A nanobody against an Acinetobacter helix-turn-helix domain protein

The surface that this nanobody covered on its target, a helix-turn-helix domain protein from Acinetobacter, consisted of helical segments, a connecting loop and the C-terminal tail. It offered acidic and basic side chains interspersed with hydrophobic ones, along with exposed backbone groups. Nothing here was measured: every structure and every effect on binding is a computed prediction.

Target sequence: MSSSNTEQLKAYLSKMTIEERKAFAKACLTTLGNLQQIIYVNKKCGAALAIRIDKESEGKVPCDELCPDVDFDYVRSQALTA

Starting nanobody: EVQLVESGGGVVQPGRSLRLSCAASGFTISDYYMHWVRQAPGKGLEWIGNINNVGRTGYNPSLKSLVTISRDDSTNTLYLQMNSLRAEDTAIYYCARQLRYVLPLSAADFDSWGKGTLVTVSS

Predicted starting complex, target first:
Amino acid sequence: MSSSNTEQLKAYLSKMTIEERKAFAKACLTTLGNLQQIIYVNKKCGAALAIRIDKESEGKVPCDELCPDVDFDYVRSQALTA
Amino acid sequence: EVQLVESGGGVVQPGRSLRLSCAASGFTISDYYMHWVRQAPGKGLEWIGNINNVGRTGYNPSLKSLVTISRDDSTNTLYLQMNSLRAEDTAIYYCARQLRYVLPLSAADFDSWGKGTLVTVSS
């Protein structure tokens, strides 16, 4: 049984200025307001956004933490090629 | 220089357990997703599982009950515990560092691989 964990996202953003946070949100194709709702209001983070956050944070905010309802293990097991 | 060196492979009997190690140097293992991947004779690469920067593990659903991944940050070492080994687990086992997160996952998403350690499960 998994529950979402937004602590890594919160910590990652906390080290940034407001302008840097806005730029990060834009790079993730979202808004800073949406990220704040995910962190503070328990808004569900969708899979596509969780992957973009993982990518743009260079793995520091893992998608598995943000979106535990998605079976990332299954996806990883199906697509590994040489 | 980034290096990954697997060890602990060998010949084991079916039903036995084995722990593999992956010693990392040139980087801090807890800064990355770290993965175990295997390749059985004549087969493609099969993802076993990973451990992320915060210590959450993930596993191939077909192997989940048989394997455990752990990490010792003080020795910069990744581990794979395998239980109830079967002949079909015979493979070269690799550890790998993930550089890029892309779905679906491919071998190109890993920038560093060990040379592998051979596990042979034979009666």

Residues are numbered sequentially along each chain, not by an antibody scheme. At the outset, the binder's CDR1 and CDR2 loops met the target around Asp54, Pro62 and Glu65, CDR3 reached Ile51 and Phe72, and framework residues lay along the stretch from Asp73 to Leu80.

The model suggested that the first substitution, Y33F in CDR1, left affinity lower than in the starting design. Tyr33 had hydrogen-bonded to target Asp54 and rested against both Asp54 and Pro62. Phenylalanine kept only the Pro62 contact, and binder Asn52 lost its own contact with that proline. The hydroxyl probably anchored the ring to the carboxylate.

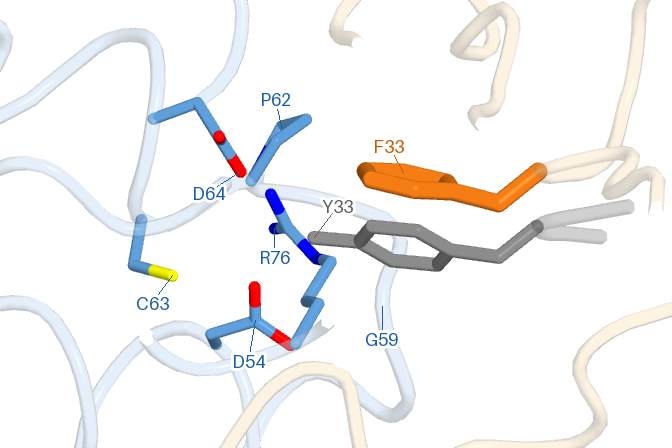
Y33F, with the old side chain in gray, the new one in orange and target residues, including Asp54 and Pro62, in blue. Here and below, any dashes link polar atoms that lie close in one sampled model; the discussion ignores those that don't recur across predictions.

Following G58R in CDR2, predicted binding was greatly reduced. Gly58 had only grazed target Asp73, and with arginine there the complex could not be modelled reliably. A nearby acid might seem to invite a positive charge, but there may have been no room for the side chain.

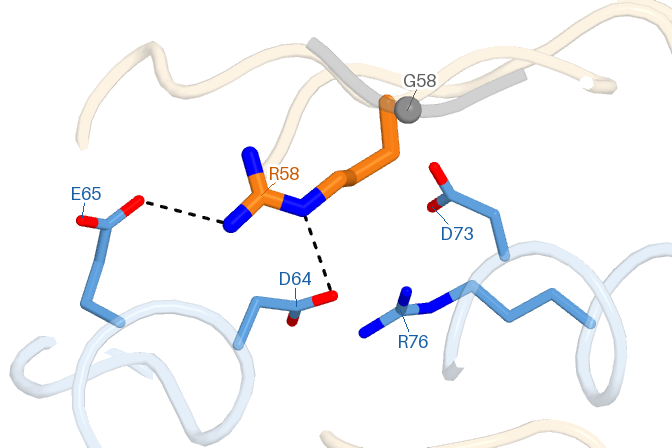
G58R, with target Asp64, Glu65, Asp73 and Arg76.

If tested, S106G in CDR3 would be expected to come out about level with the running best. Serine had brushed target Ala79, Leu80 and Thr81, whereas glycine brushed only Leu80. These light contacts apparently mattered little, and serine was retained.

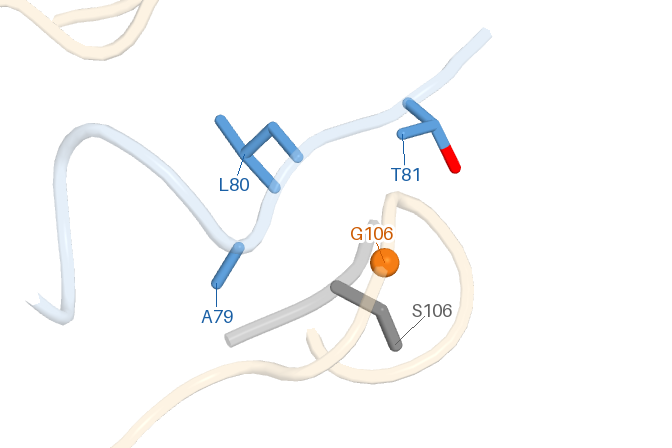
S106G, with target Ala79, Leu80 and Thr81.

The model indicated that G58Y left affinity far lower than before. Glycine's glancing contact with target Asp73 gave way to a complex with no dependable arrangement. An uncharged ring fared as arginine had, which pointed to a problem other than charge.

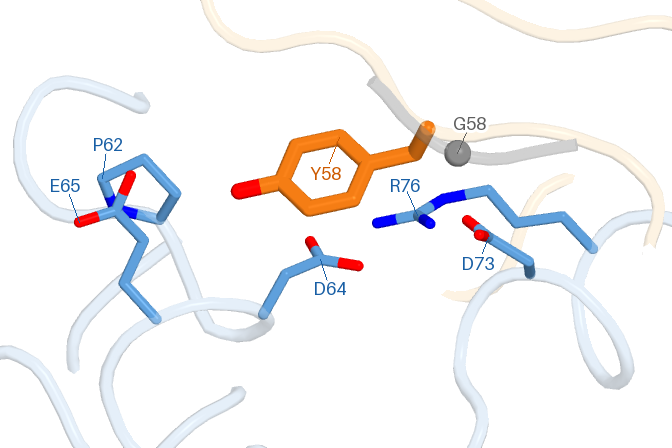
G58Y, with target Pro62, Asp64, Glu65, Asp73 and Arg76.

After G58N, computed binding was also sharply reduced. Even this modest polar side chain, introduced near target Asp73, left the binder without a credible placement. The position seemed to need either glycine's small size or the backbone angles that glycine readily adopts.

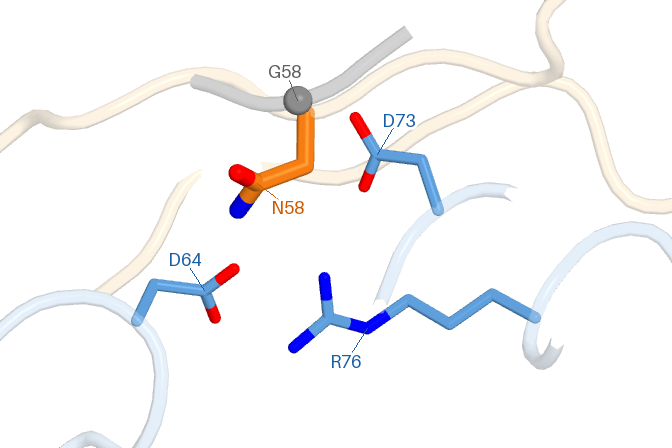
G58N, with target Asp64, Asp73 and Arg76.

The candidate carrying L103A in CDR3 was predicted to come out ahead of the running best. Leu103 had lain against target Ile51, Phe72 and Val75, while alanine made no lasting contact, and binder Trp47 also lost touch with target Leu80. These losses do not explain the gain. L103A was carried forward.

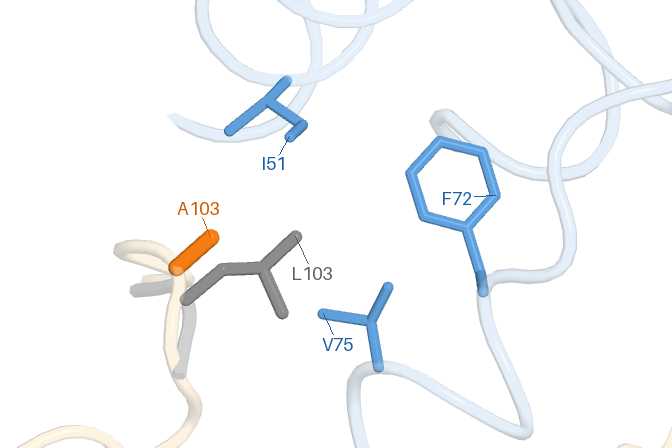
L103A, with target Ile51, Phe72 and Val75.

According to the model, Y101R in CDR3 lowered affinity. Tyr101 had packed against target Ile51 and Cys63, but arginine found no stable partner. A flexible, charged side chain was presumably a poor replacement for a ring on this nonpolar patch.

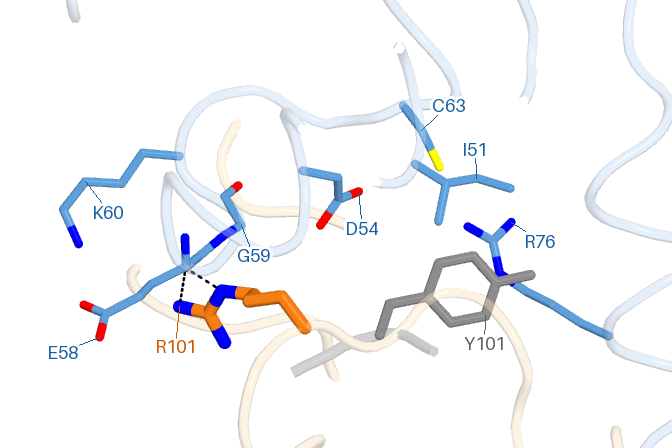
Y101R, with target residues including Ile51, Asp54 and Cys63.

Following R56Y in CDR2, predicted binding was much reduced. Arg56 had lain along target Glu65 and formed a salt bridge with it, and the tyrosine candidate yielded no trustworthy structure of the complex. Loss of the charge pair was the likely cause.

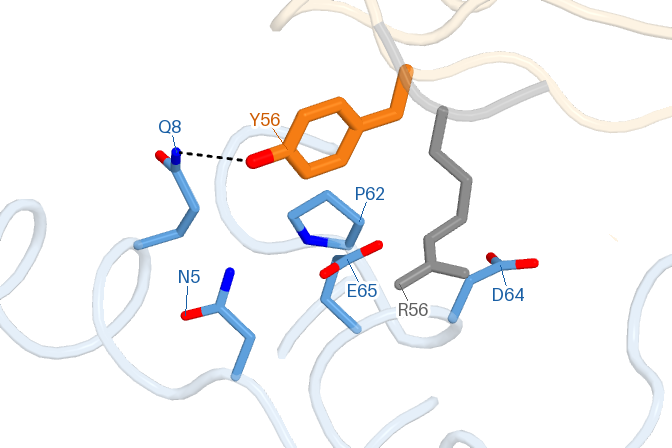
R56Y, with target residues including Gln8, Asp64 and Glu65.

G58R, tried again with Ala103 in place, was expected to fall far behind the running best. Where glycine had skimmed target Asp73, arginine once more left the binding geometry unresolved. The change in CDR3 had evidently not eased this constraint in CDR2.

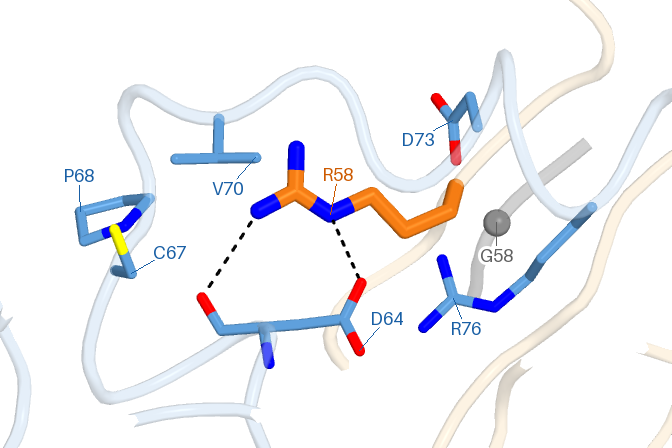
G58R in the Ala103 background, with target residues including Asp64, Asp73 and Arg76.

The model suggested that N53S in CDR2 left affinity lower than before. Asn53 had hydrogen-bonded to the backbone of target Lys60 and leaned on Pro62. Serine bonded to the backbone of Gly59 instead and gave up the proline contact, so the longer amide appeared to fit this target loop better.

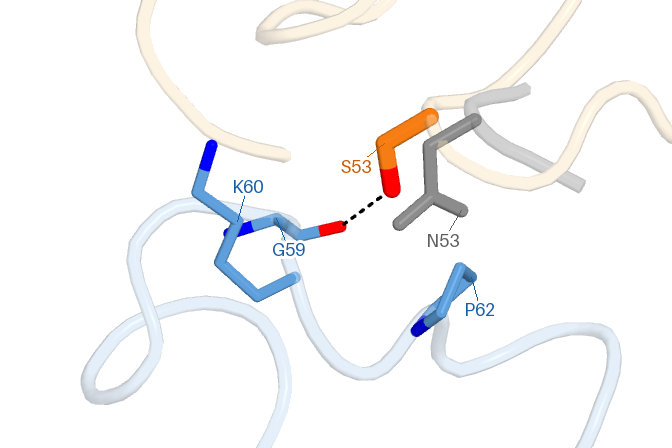
N53S, with target Gly59, Lys60 and Pro62.

With R100F in CDR3, predicted binding was enhanced. Arg100 had pressed against target Lys55, bringing like charges together. Phenylalanine kept that contact and added target Glu58, while binder Tyr101 gained contact with target Asp54. The ring plausibly removed the repulsion and offered a broad face to the aliphatic stems of the lysine and glutamate. R100F joined L103A in the running best.

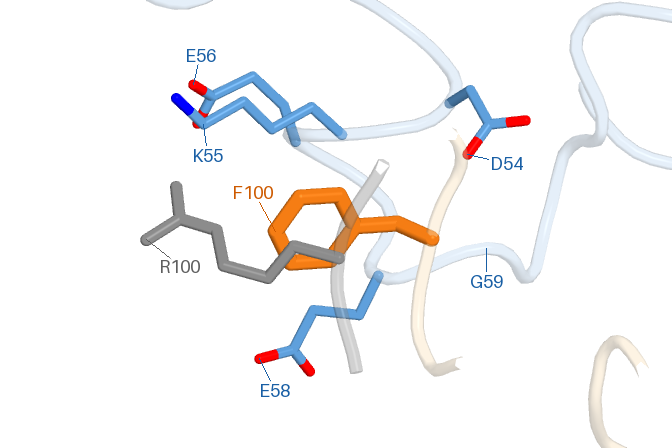
R100F, with target residues including Asp54, Lys55 and Glu58.

If tested, F100T should come out far behind the new running best. Threonine still touched target Lys55 but did not reach Glu58 as phenylalanine had. Being uncharged therefore seemed insufficient at this position, and the size of the ring probably counted too.

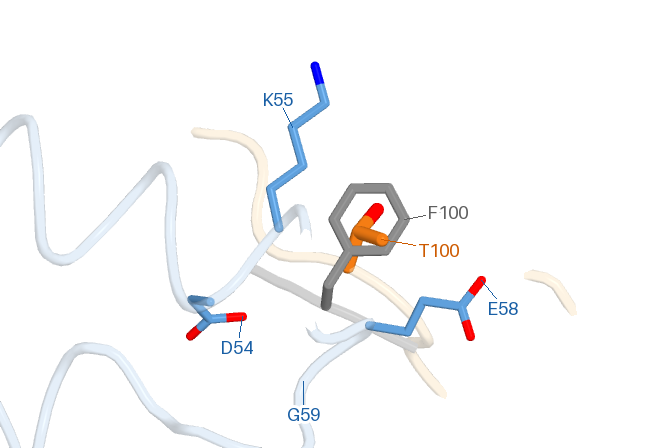
F100T, with target Asp54, Lys55, Glu58 and Gly59.

The model indicated that Y101F left affinity higher than before. Both rings nestled among target Ile51, Asp54, Cys63, Phe72 and Arg76, and both residues hydrogen-bonded to Asp54 through their backbone. The unchanged contacts do not account for the gain, although burying a hydroxyl without a partner may have carried a cost. Y101F was kept alongside L103A+R100F.

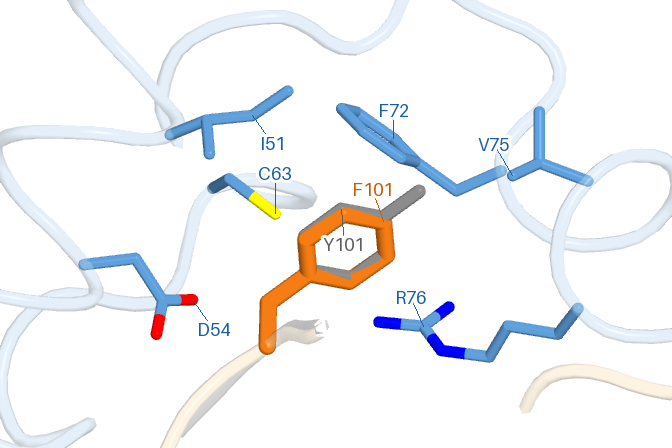
Y101F, with target residues including Ile51, Asp54, Cys63 and Phe72.

Following the reversion F100R, computed binding was greatly reduced. Phenylalanine's contacts with target Lys55 and Glu58 disappeared, and arginine formed no persistent replacement. Binder Leu99, Phe101 and Leu105 also lost their backbone hydrogen bonds to target Gly59, Asp54 and Thr81, respectively. New contacts from binder Tyr33 to target Gly59 and Asp64, and from binder Val37 to target Leu80, did not compensate. Repulsion from Lys55 may have unsettled much of CDR3.

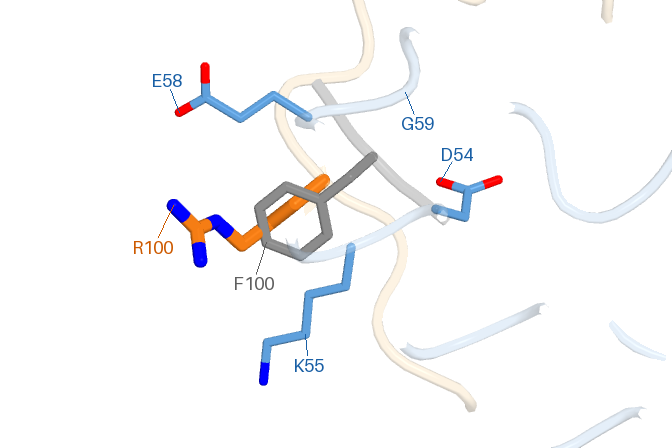
F100R, with target Asp54, Lys55, Glu58 and Gly59.

The V54T candidate, altered in CDR2, was predicted to come out roughly level with the running best. Threonine preserved valine's packing against target Gln8 and Glu65 and added a hydrogen bond to Glu65. That bond perhaps only repaid the cost of stripping water from the polar groups. Valine stayed.

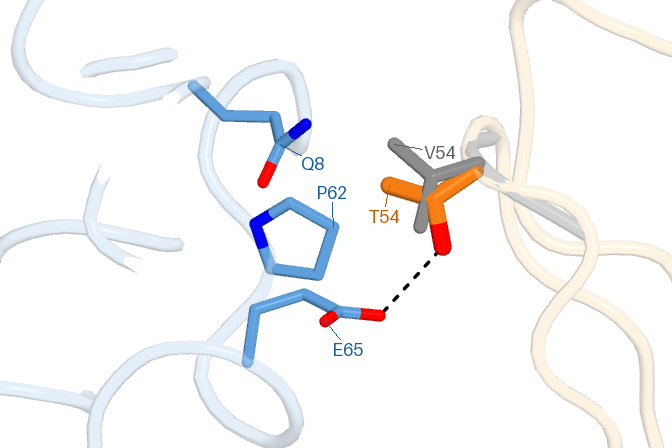
V54T, with target Gln8, Pro62 and Glu65.

In the model, P104L in CDR3 lowered affinity. Pro104 had made no sustained contact with the target, and leucine merely grazed Ala79. Binder Phe101 stopped packing against target Asp54, and binder Leu105 lost both its contact with target Arg76 and its backbone hydrogen bond to Thr81, although framework Val37 and Trp47 gained contact with target Leu80. Proline's rigidity probably helped to position its neighbours.

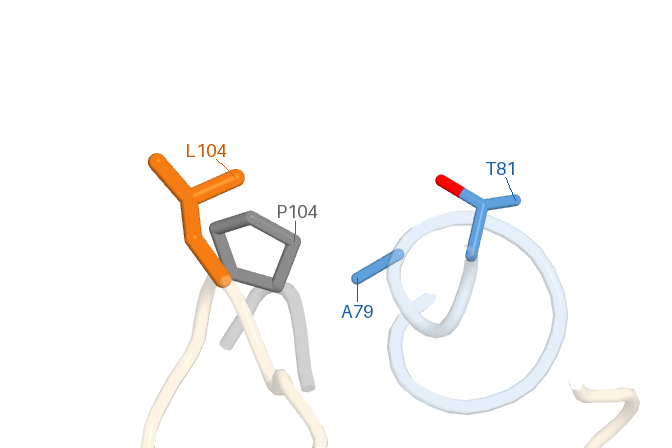
P104L, with target Ala79 and Thr81.

When R56Y was repeated on the running best, predicted binding was again much reduced. This time tyrosine lay against target Glu65, but without the salt bridge. Binder Tyr33 and Asn53 both parted from target Pro62, and Asn53 lost its bond to the Lys60 backbone. Added contacts from binder Val37 and Leu99 to target Leu80 and Glu58, respectively, did not make up the difference. The charge pair appeared to steady the surrounding interface.

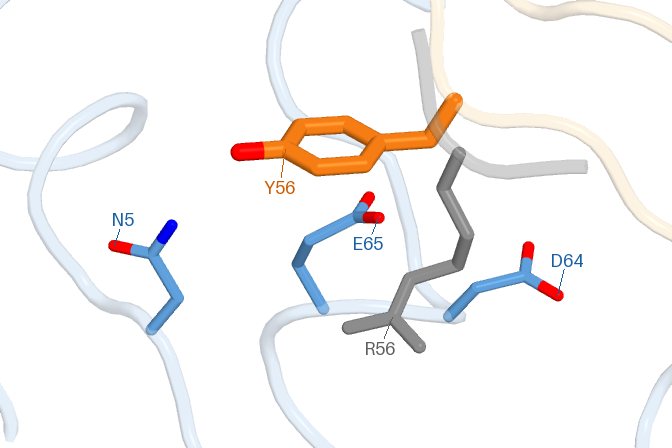
R56Y in the R100F+Y101F+L103A background, with target Asn5, Asp64 and Glu65.

The best design overall carried R100F+Y101F+L103A, all in CDR3. It was predicted to bind far better than the starting nanobody, and its interface was modelled with confidence.

Final nanobody: EVQLVESGGGVVQPGRSLRLSCAASGFTISDYYMHWVRQAPGKGLEWIGNINNVGRTGYNPSLKSLVTISRDDSTNTLYLQMNSLRAEDTAIYYCARQLFFVAPLSAADFDSWGKGTLVTVSS

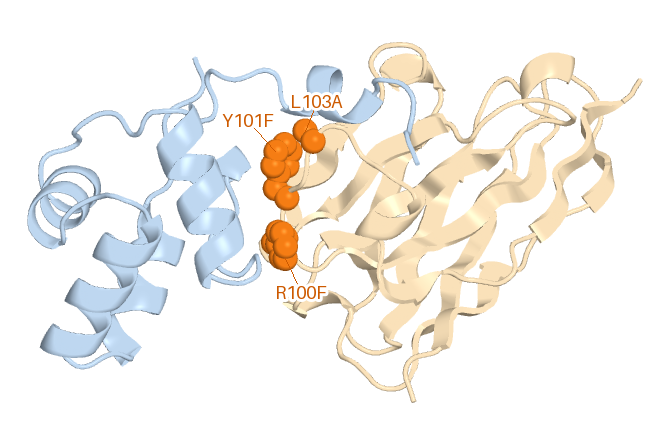
The final complex, with the target in pale blue, the binder in pale orange and the side chains of R100F+Y101F+L103A as orange spheres.

For this target, the predictions favored specific polar partners in CDR1 and CDR2: Tyr33 for target Asp54, Asn53 for the target's Lys60 backbone and Pro62, and especially a positive Arg56 for target Glu65. In CDR3 they favored nonpolar rings, with Phe100 across target Lys55 and Glu58 and Phe101 on the patch around target Ile51, Cys63 and Phe72. They also preferred glycine at binder position 58, alanine over leucine at 103 and proline at 104, although these residues made little direct contact.

The predictions argued against a side chain at binder position 58, arginine at 100 or 101, a small residue such as threonine at 100, and removal of the hydroxyl at 33 or the charge at 56. An extra hydrogen bond from position 54 brought no clear predicted benefit. The favored binder kept its polar anchors and the residues that probably shaped its loops, and presented uncharged aromatic surface from CDR3.